Recognition of a PemK/MazF family toxin by an antibody Fv

The target is a PemK/MazF family toxin from a type II toxin-antitoxin system of the Bacteroidota/Chlorobiota group. Its site combines a loop region rich in charged residues with neighbouring strands. All structures and outcomes here are computed predictions, untested by experiment.

Target sequence: MKKGDIVIVPFPFTDLSSQKRRPACVLLNTKIDVVLAFISTKLYYEPAFSIRLNPSDENGLKRESIIRIDKIVTLDSELVIGKLGEISSNEILELNNKMISCYRLKNYNP

Starting Fv: VH: EVQLVESGPSLVKPSQTLSLTCSVTGDSITKYQWNWIRKFPGNKLEFMGYINSLGNTLYKPSLKSRISITRDTSKNQYFLQLNSVTAEDTATYYCARVWGRGNFGNGIFLYWGQGTSVTVSS VL: DIQMTQTTSSLSASLGDGITISCRASQDIDKDLNWYQQKPDGTVKLLIYYTSRLNSGVPSRFSGSGSGTDYSLTISNLEQEDIATYFCQQYYSDIPTFGGGTKLEIK

Modelled complex:
Amino acid sequence: MKKGDIVIVPFPFTDLSSQKRRPACVLLNTKIDVVLAFISTKLYYEPAFSIRLNPSDENGLKRESIIRIDKIVTLDSELVIGKLGEISSNEILELNNKMISCYRLKNYNP
Amino acid sequence: EVQLVESGPSLVKPSQTLSLTCSVTGDSITKYQWNWIRKFPGNKLEFMGYINSLGNTLYKPSLKSRISITRDTSKNQYFLQLNSVTAEDTATYYCARVWGRGNFGNGIFLYWGQGTSVTVSS
Amino acid sequence: DIQMTQTTSSLSASLGDGITISCRASQDIDKDLNWYQQKPDGTVKLLIYYTSRLNSGVPSRFSGSGSGTDYSLTISNLEQEDIATYFCQQYYSDIPTFGGGTKLEIK
């Protein structure tokens, strides 16, 4: 698994009694754990915290969706059920730019 | 370019096993989910089953007792076996690749082979 | 299984006309519906996915609409190359199912 992979996971991770499944975008793979941003079909969310995804052959999504960059979770890598696809290079760039802005990140090393 | 080509016998006797090959070019079969779909006389299409990028299979329940889908990753091919055929299995058989670069498909059939016609008759 | 019904099995129309092909599902499929074109030579192409989204390279004279159980494909400004059989297909369930097809002939 790598950054930009779209995977299926148990949902909600914060409610372990649920048997529902949700797509999520991989942000980081530590080998033991995976850090994910959830994907939602509720398109009417704050644009600054979301990346629009249209279904494509590359990403494997069934419906128009958004990546919720404000909905991040760490899961045991063994809980990943499967991979739908990958976001595009352009979507990676948008993800990076919005995460930098949303979380107010700067590399500053004078 | 991704291309799918079905091959196999055009005539199979009742009670025998129908065996078909789908040869894939343009990408690796380990990247996607691969399907068999058939069209009966009268234009009725039926999804038969798939093999995903991990080698796991799903079959239409009505076929489950007599269908097998396998693959040979070294030849970039996947296969259909349908046991105990009858005249009702007369159809054009298609291989198809599902939408999505992963092991979990979504039922959008993006690329289709040309189809191979199979008649089951004595 | 979700049954998909195309009540019209064949249509005849003139070049330049518009036509609409209907598809009905036995239950709500939440717009998880595709349209395929099969040419007389047997070639199958995905036209439309998710009810209304055109696949790459599909002419804009093709459009799709619908919700719930009722869906349609519209072809405007019919051309000779549109002679084909058109199939709807749901992907709401794990077992996809297809409509019976609508054959389009052009006079």
């Amino acid at each position: 698994m790598k950054k930009g992979d779209i995977v299926i996971v148990p949902f909600p991770f914060t409610d372990l009694s649920s048997q529902k499944r949700r797509p999520a975008c991989v942000l980081l793979n530590t080998k033991i754990d995976v850090v994910l941003a959830f994907i939602s079909t509720k398109l009417y969310y704050e644009p600054a915290f979301s990346i629009r995804l249209n279904p494509s052959d590359e990403n494997g999504l069934k419906r128009e969706s958004i990546i919720r960059i404000d909905k991040i979770v760490t899961l045991d890598s063994e809980l990943v059920i499967g991979k739908l696809g990958e976001i595009s290079s352009n979507e990676i760039l948008e993800l990076n730019n919005k995460m930098i802005s949303c979380y107010r990140l700067k590399n500053y090393n004078p | 370019e991704v291309q799918l080509v079905e091959s196999g016998p055009s005539l199979v006797k009742p009670s025998q096993t129908l065996s078909l090959t789908c040869s894939v070019t343009g990408d690796s079969i380990t990247k996607y989910q691969w399907n068999w779909i058939r069209k009966f006389p009268g234009n009725k299409l039926e999804f038969m089953g798939y093999i995903n990028s991990l080698g796991n299979t799903l079959y239409k329940p009505s076929l489950k007792s007599r269908i097998s889908i396998t693959r040979d990753t070294s030849k970039n091919q996947y296969f259909l076996q349908l046991n105990s055929v009858t005249a009702e299995d007369t159809a054009t058989y298609y291989c198809a690749r599902v939408w999505g670069r992963g092991n979990f498909g979504n039922g959008i059939f993006l690329y289709w082979g040309q189809g191979t016609s199979v008649t089951v008759s004595s | 299984d979700i049954q998909m019904t195309q009540t019209t099995s064949s249509l005849s129309a003139s070049l330049g006309d518009g036509i609409t092909i209907s598809c009905r599902a036995s239950q709500d499929i939440d717009k998880d519906l595709n349209w395929y074109q099969q040419k007389p030579d047997g070639t199958v192409k995905l036209l439309i996915y998710y009810t209304s989204r055109l696949n790459s390279g599909v002419p804009s004279r093709f459009s799709g609409s619908g919700s719930g159980t009722d869906y349609s494909l519209t072809i405007s400004n019919l051309e000779q190359e549109d002679i084909a059989t058109y199939f709807c297909q749901q992907y709401y369930s794990d077992i996809p199912t297809f409509g019976g097809g609508t054959k389009l002939e052009i006079k």

The loop region runs from P55 to R63, and the strands contribute I8, R21 and I81 to E86. Binder residues carry H: or L: for the heavy or light chain, and target residues have no prefix. Numbering is sequential along each chain, not by an antibody scheme. Each round mutates the running best, initially the starting Fv, and is compared with it.

Round 1 makes L:Y49->A, removing a framework tyrosine that lies against P55 and hydrogen-bonds to its backbone. Predicted affinity increases, and the mutation is kept. Alanine makes no lasting contact, but L:R53 now rests on P55 and bonds to the L61 backbone, while L:D30 loses its salt bridge to R63. Removing the ring may let the loop settle more comfortably.

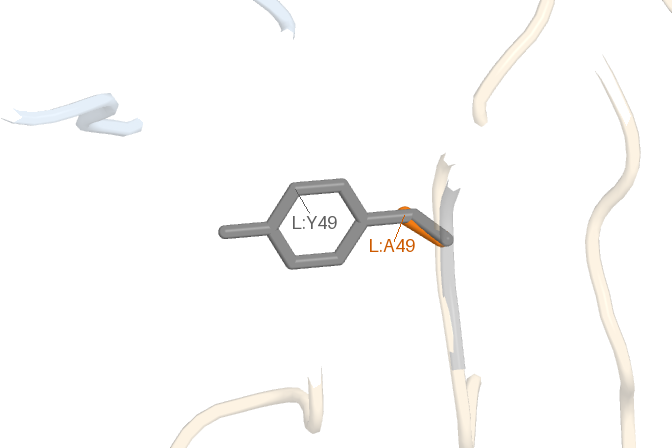
L:Y49->A, with the old binder laid onto the new pose and no target residue near enough to draw; close-ups show old side chains in gray, new ones in orange and target residues in blue. In every panel, a dashed line is a polar contact in that particular model; only those that persist from model to model count as bonds in the text.

Round 2 tries H:N103->K in CDR-H3, where the asparagine touches K83 and hydrogen-bonds to its backbone through both main chain and side chain. Computed binding goes down sharply, and no reliable pose emerges. Lysine probably cannot reproduce the short amide's bond, and it brings positive charge close to K83.

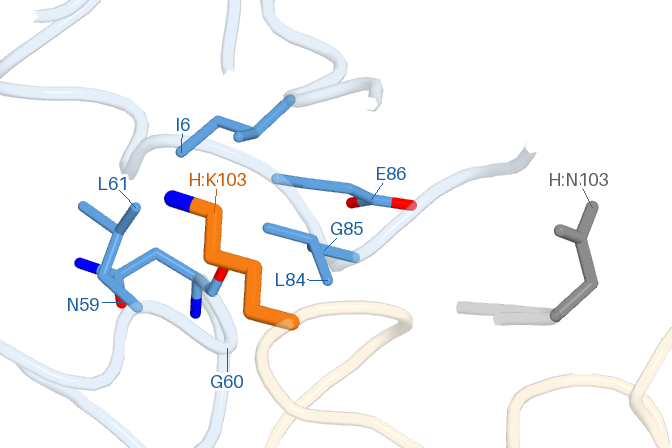
H:N103->K, laid onto the earlier pose, with target residues including L84, G85 and E86.

Round 3, H:N103->R/H:L110->Y, replaces the same asparagine and a CDR-H3 leucine lying against D57. Predicted binding is greatly reduced, with no dependable placement of the Fv. Arginine may share lysine's difficulties, though the tyrosine could also contribute.

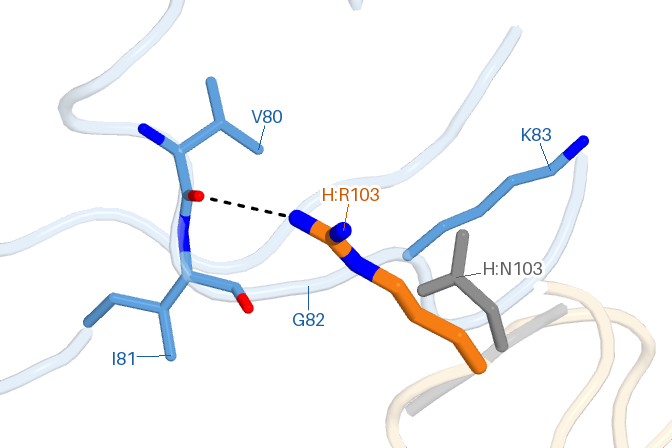
H:N103->R beside V80, I81, G82 and K83.

In round 4, H:Y32->F/H:R97->I changes a CDR-H1 tyrosine that grazes D57 and a CDR-H3 arginine that forms a salt bridge with it. Predicted affinity decreases steeply, and the pose becomes uncertain. Losing the charged partner of D57 is a likely cause, although this pair cannot establish it.

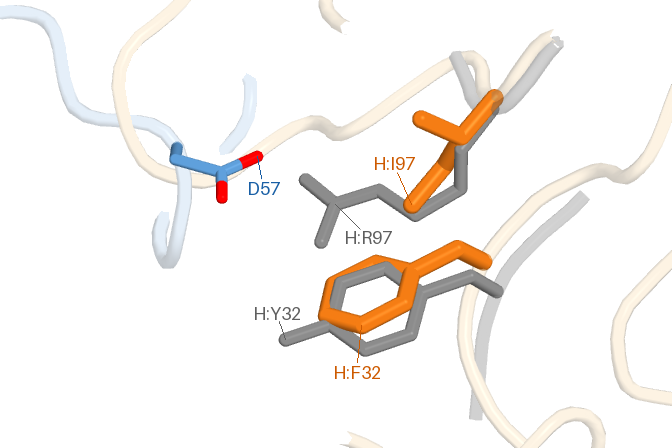
H:Y32->F/H:R97->I near D57, laid onto the earlier pose.

Round 5 makes H:Y32->R/H:I108->M, exchanging that tyrosine at the edge of D57 and a CDR-H3 isoleucine with no lasting target contact. Computed binding goes up, and both mutations join the running best. H:R32 forms salt bridges with D57 and E58 and bonds to the D57 backbone, while H:M108 stays clear of the target. Charge complementarity plausibly explains the gain, but neither mutation is tested alone.

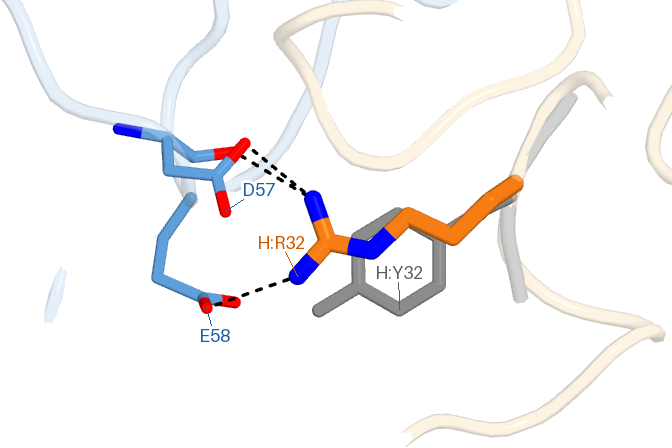
H:Y32->R with D57 and E58.

Round 6 tests H:R101->V/H:N103->E. The CDR-H3 arginine forms salt bridges with E58 and E86 and pairs its backbone with L84, and the asparagine bonds to the K83 backbone. Predicted binding is reduced. Glutamate retains the bonds to K83, whereas valine merely rests against E58, G85 and E86. The missing salt bridges may account for the decline.

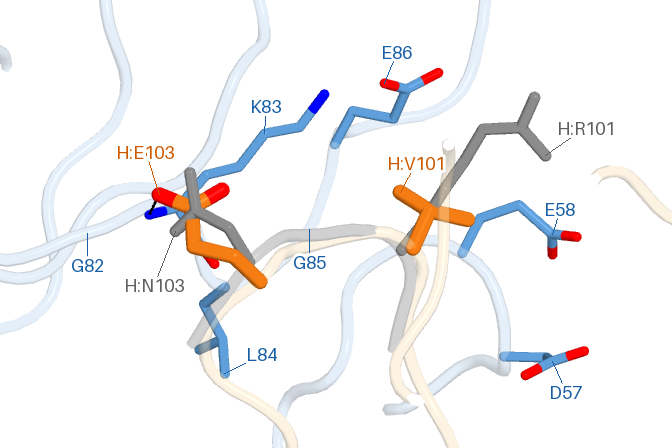
H:R101->V/H:N103->E among D57, E58 and G82 to E86.

Round 7, H:G100->T/H:N106->R, alters CDR-H3 at a glycine whose backbone bonds to D57 and an asparagine that by now has no stable contact. The result is a large decrease in predicted affinity, without a trustworthy pose. A branched side chain may disturb the glycine's close approach, but the arginine's share is unknown.

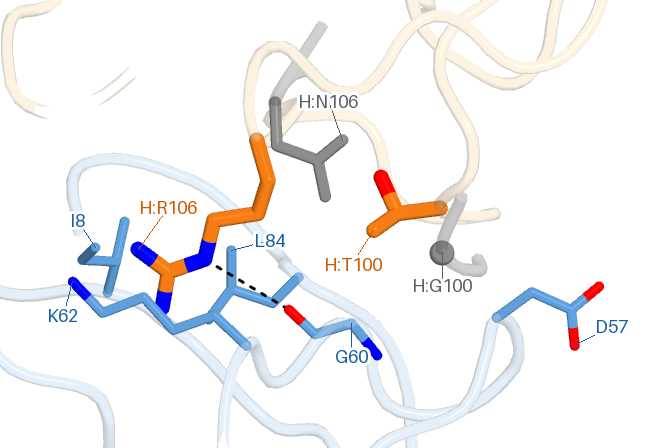
H:G100->T/H:N106->R with I8, D57, G60, K62 and L84.

Round 8 brings H:N103->Q/H:Y111->H, changing the asparagine bonded to K83 and a CDR-H3 tyrosine that brushes D57. Computed binding goes down. Glutamine keeps the main-chain pairing but loses the side-chain bond, and histidine has no lasting contact. The amide's reach may matter, though either mutation could be responsible.

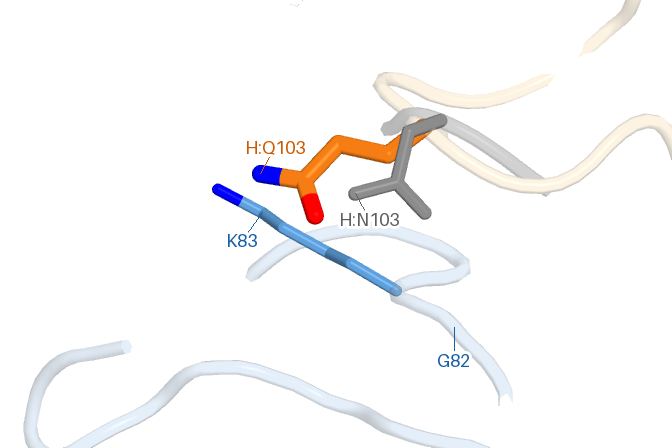
H:N103->Q beside G82 and K83.

In round 9, H:R101->Y/H:L110->M replaces the arginine bridging E58 and E86 and the leucine against D57. Predicted binding is strongly reduced. Methionine still touches D57, and tyrosine lies along K83 to E86 and hydrogen-bonds to E86. However, the salt bridges disappear, and H:N103 and H:F104 lose their main-chain pairing with K83. The added surface contact apparently cannot repay these losses.

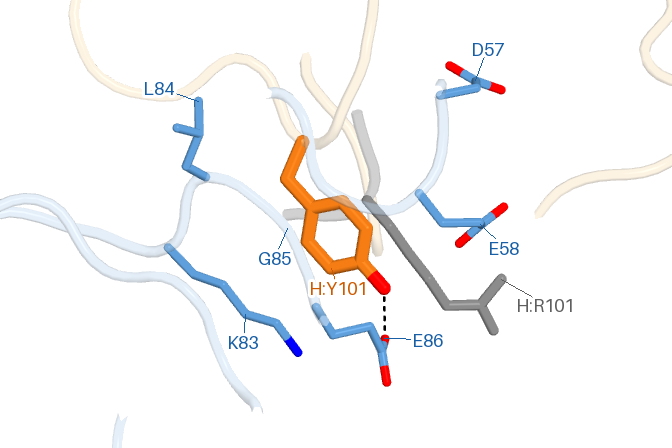
H:R101->Y with D57, E58 and K83 to E86.

Round 10 makes H:W99->N/H:N106->Y in CDR-H3. The tryptophan covers P55, S56, D57 and G60 and bonds to the L61 backbone, while the asparagine has no stable contact. Predicted affinity increases, and this variant becomes the running best. H:N99 only skims the loop, but H:Y106 settles against K62 and L84. H:R101 shifts its backbone bond from L84 to E58, and L:Y50 gains a hydrogen bond to R63. The new ring may suit the leucine and the lysine's hydrocarbon stem, although the gain belongs to the pair.

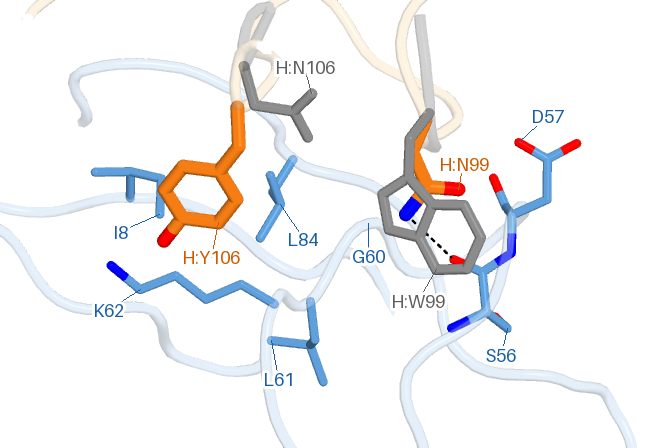
H:W99->N/H:N106->Y with target residues including D57, G60, K62 and L84.

Round 11 tries H:N103->M/L:R53->L, at the asparagine bonded to K83 and the CDR-L2 arginine resting on P55. Computed binding goes far down, leaving no credible pose. Methionine lacks the amide that bonds to the strand, a plausible cause that cannot be separated from the light-chain mutation.

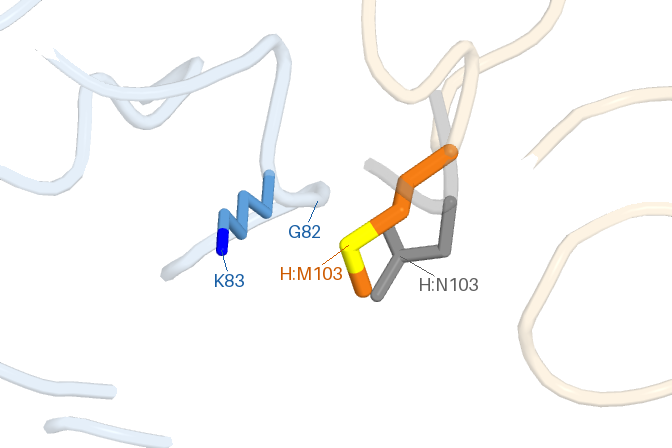
H:N103->M near G82 and K83, laid onto the earlier pose.

Round 12 tests H:G100->R, at the glycine whose main chain pairs with D57. Predicted affinity decreases sharply, and the complex has no reliable pose. Even with acidic residues nearby, the position seems to need glycine's small size or backbone freedom more than a positive charge.

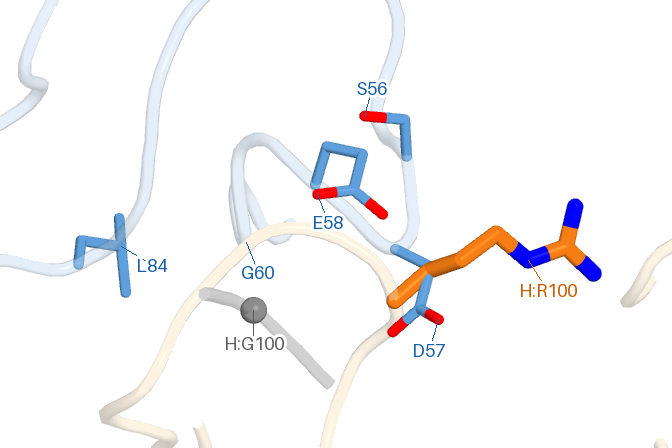
H:G100->R, laid onto the earlier pose, with S56, D57, E58, G60 and L84.

In round 13, H:R101->Q replaces an arginine that now touches E86 and holds E58 by a salt bridge and a backbone bond. Predicted binding is greatly reduced. Glutamine still touches E58, but its backbone pairs with L84 instead, and H:R32 also loses its salt bridge to E58. Together with the valine and tyrosine variants, this suggests a need for positive charge here.

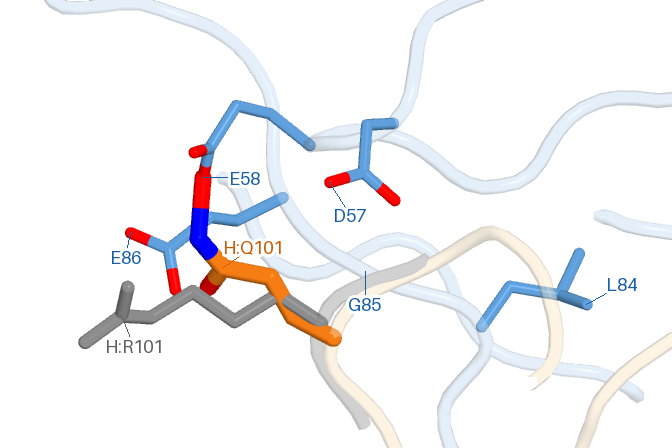
H:R101->Q with D57, E58, L84, G85 and E86.

Round 14, H:G105->I/L:D94->S, changes a CDR-H3 glycine in glancing contact with L84 and a CDR-L3 aspartate salt-bridged to R21. Computed binding goes down steeply, and no dependable pose is found. Crowding of the loop, loss of the charge pair, or both could explain it.

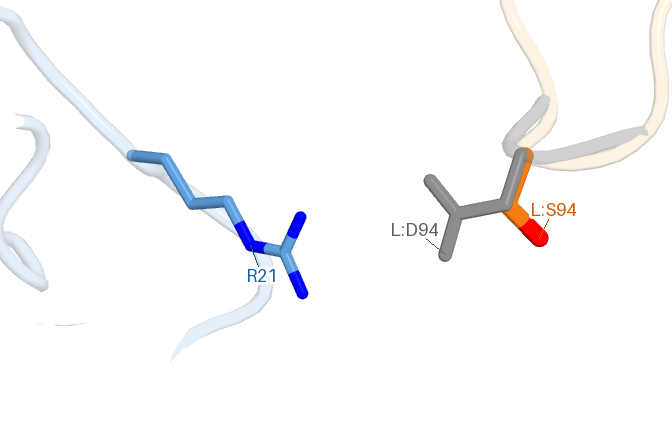
L:D94->S near R21, laid onto the earlier pose.

Round 15 makes H:R97->I alone, removing its salt bridge to D57. A large decrease in predicted affinity follows. Isoleucine has no lasting contact, and although H:R101 takes up a salt bridge with D57, H:R32 loses its bonds to E58 and the D57 backbone. H:R97 appears to organize the whole charged cluster.

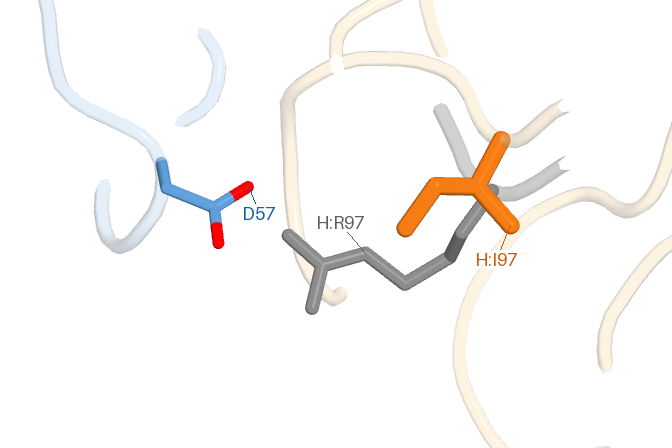
H:R97->I beside D57.

Round 16 tests H:R97->I/L:Y50->F, adding a change at the CDR-L2 tyrosine that contacts K62 and R63 and hydrogen-bonds to R63. Predicted binding is again strongly reduced. Phenylalanine keeps only the packing against R63, and the charged cluster rearranges much as before. Since H:R97->I alone causes a large loss, the hydroxyl's value remains unclear.

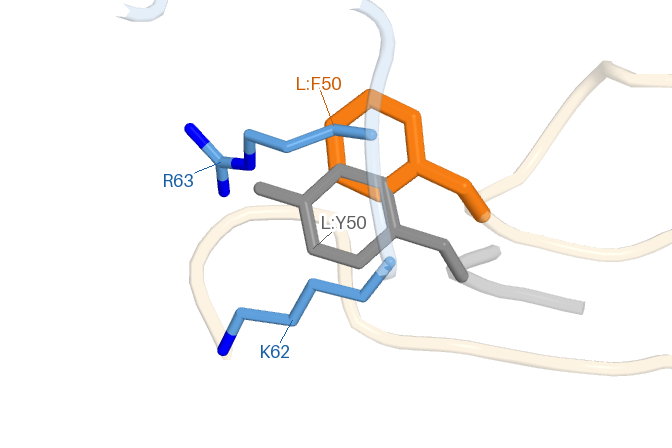
L:Y50->F with K62 and R63.

Round 17 makes H:F104->Y/L:R53->G. The CDR-H3 phenylalanine sits against I8, I81, G82 and L84 and pairs its backbone with K83, while the arginine rests on P55. Computed binding goes down. Tyrosine preserves the ring's contacts, but glycine leaves P55. That lost contact, or a hydroxyl in a nonpolar patch, may be the cost.

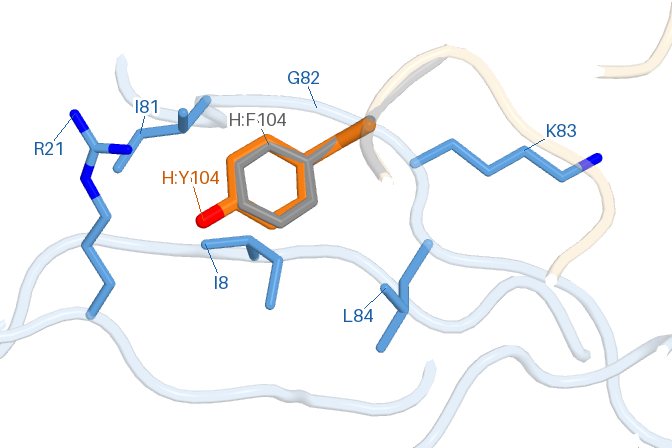
H:F104->Y with I8, R21 and I81 to L84.

Round 18 tries H:G100->N, at the glycine paired with the D57 backbone. Predicted affinity decreases markedly. Asparagine touches G60 and bonds to the L84 backbone, but the pairing with D57 is gone, and H:R32 loses its bonds to D57 and E58. As with threonine and arginine, a side chain here seems to displace the loop.

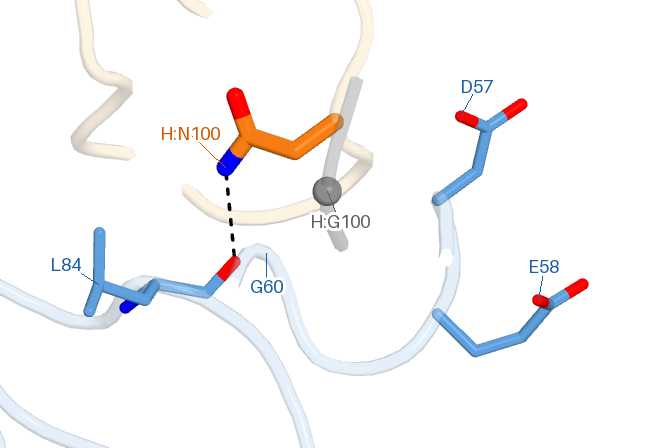
H:G100->N with D57, E58, G60 and L84.

The best design overall comes from round 10 and carries L:Y49->A/H:Y32->R/H:W99->N/H:N106->Y/H:I108->M. Its predicted binding is greatly improved over the start, and its interface is modelled with confidence.

Final Fv: VH: EVQLVESGPSLVKPSQTLSLTCSVTGDSITKRQWNWIRKFPGNKLEFMGYINSLGNTLYKPSLKSRISITRDTSKNQYFLQLNSVTAEDTATYYCARVNGRGNFGYGMFLYWGQGTSVTVSS VL: DIQMTQTTSSLSASLGDGITISCRASQDIDKDLNWYQQKPDGTVKLLIAYTSRLNSGVPSRFSGSGSGTDYSLTISNLEQEDIATYFCQQYYSDIPTFGGGTKLEIK

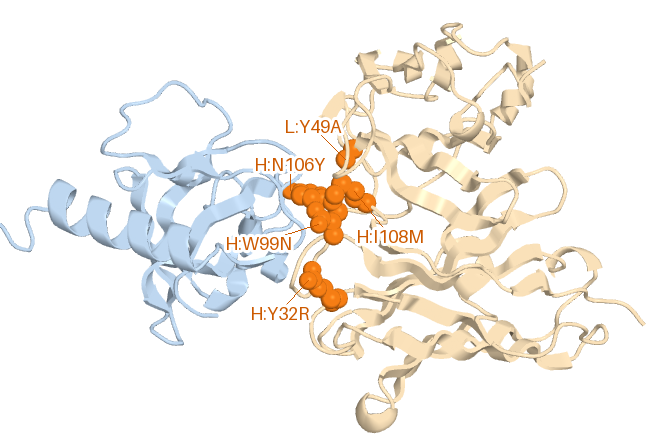
The final complex, with the target in pale blue, the binder in pale orange and side chains that differ from the start as orange spheres.

For this target, the predictions favor positive charge around D57 and E58, supplied by arginines at H:97, H:101 and, on the evidence of a paired mutation, H:32. They favor glycine at H:100, close against the D57 backbone. Along the strand, they favor asparagine at H:103 to bond with the K83 backbone and phenylalanine at H:104 against I8, I81 and L84. Tyrosine at H:106, spanning K62 and L84, is favored together with asparagine at H:99.

In the light chain, the predictions prefer alanine to tyrosine at L:49. The best design also retains L:R53 on P55, L:Y50 on R63, and the aspartates L:D32 and L:D94 opposite K62 and R21, though none of these is tested alone. The changes to avoid are neutral residues at H:97 or H:101, side chains at H:100 and longer replacements at H:103. Extra contacts bring no predicted benefit in these rounds when they come at the expense of the charged cluster or the backbone pairing with K83.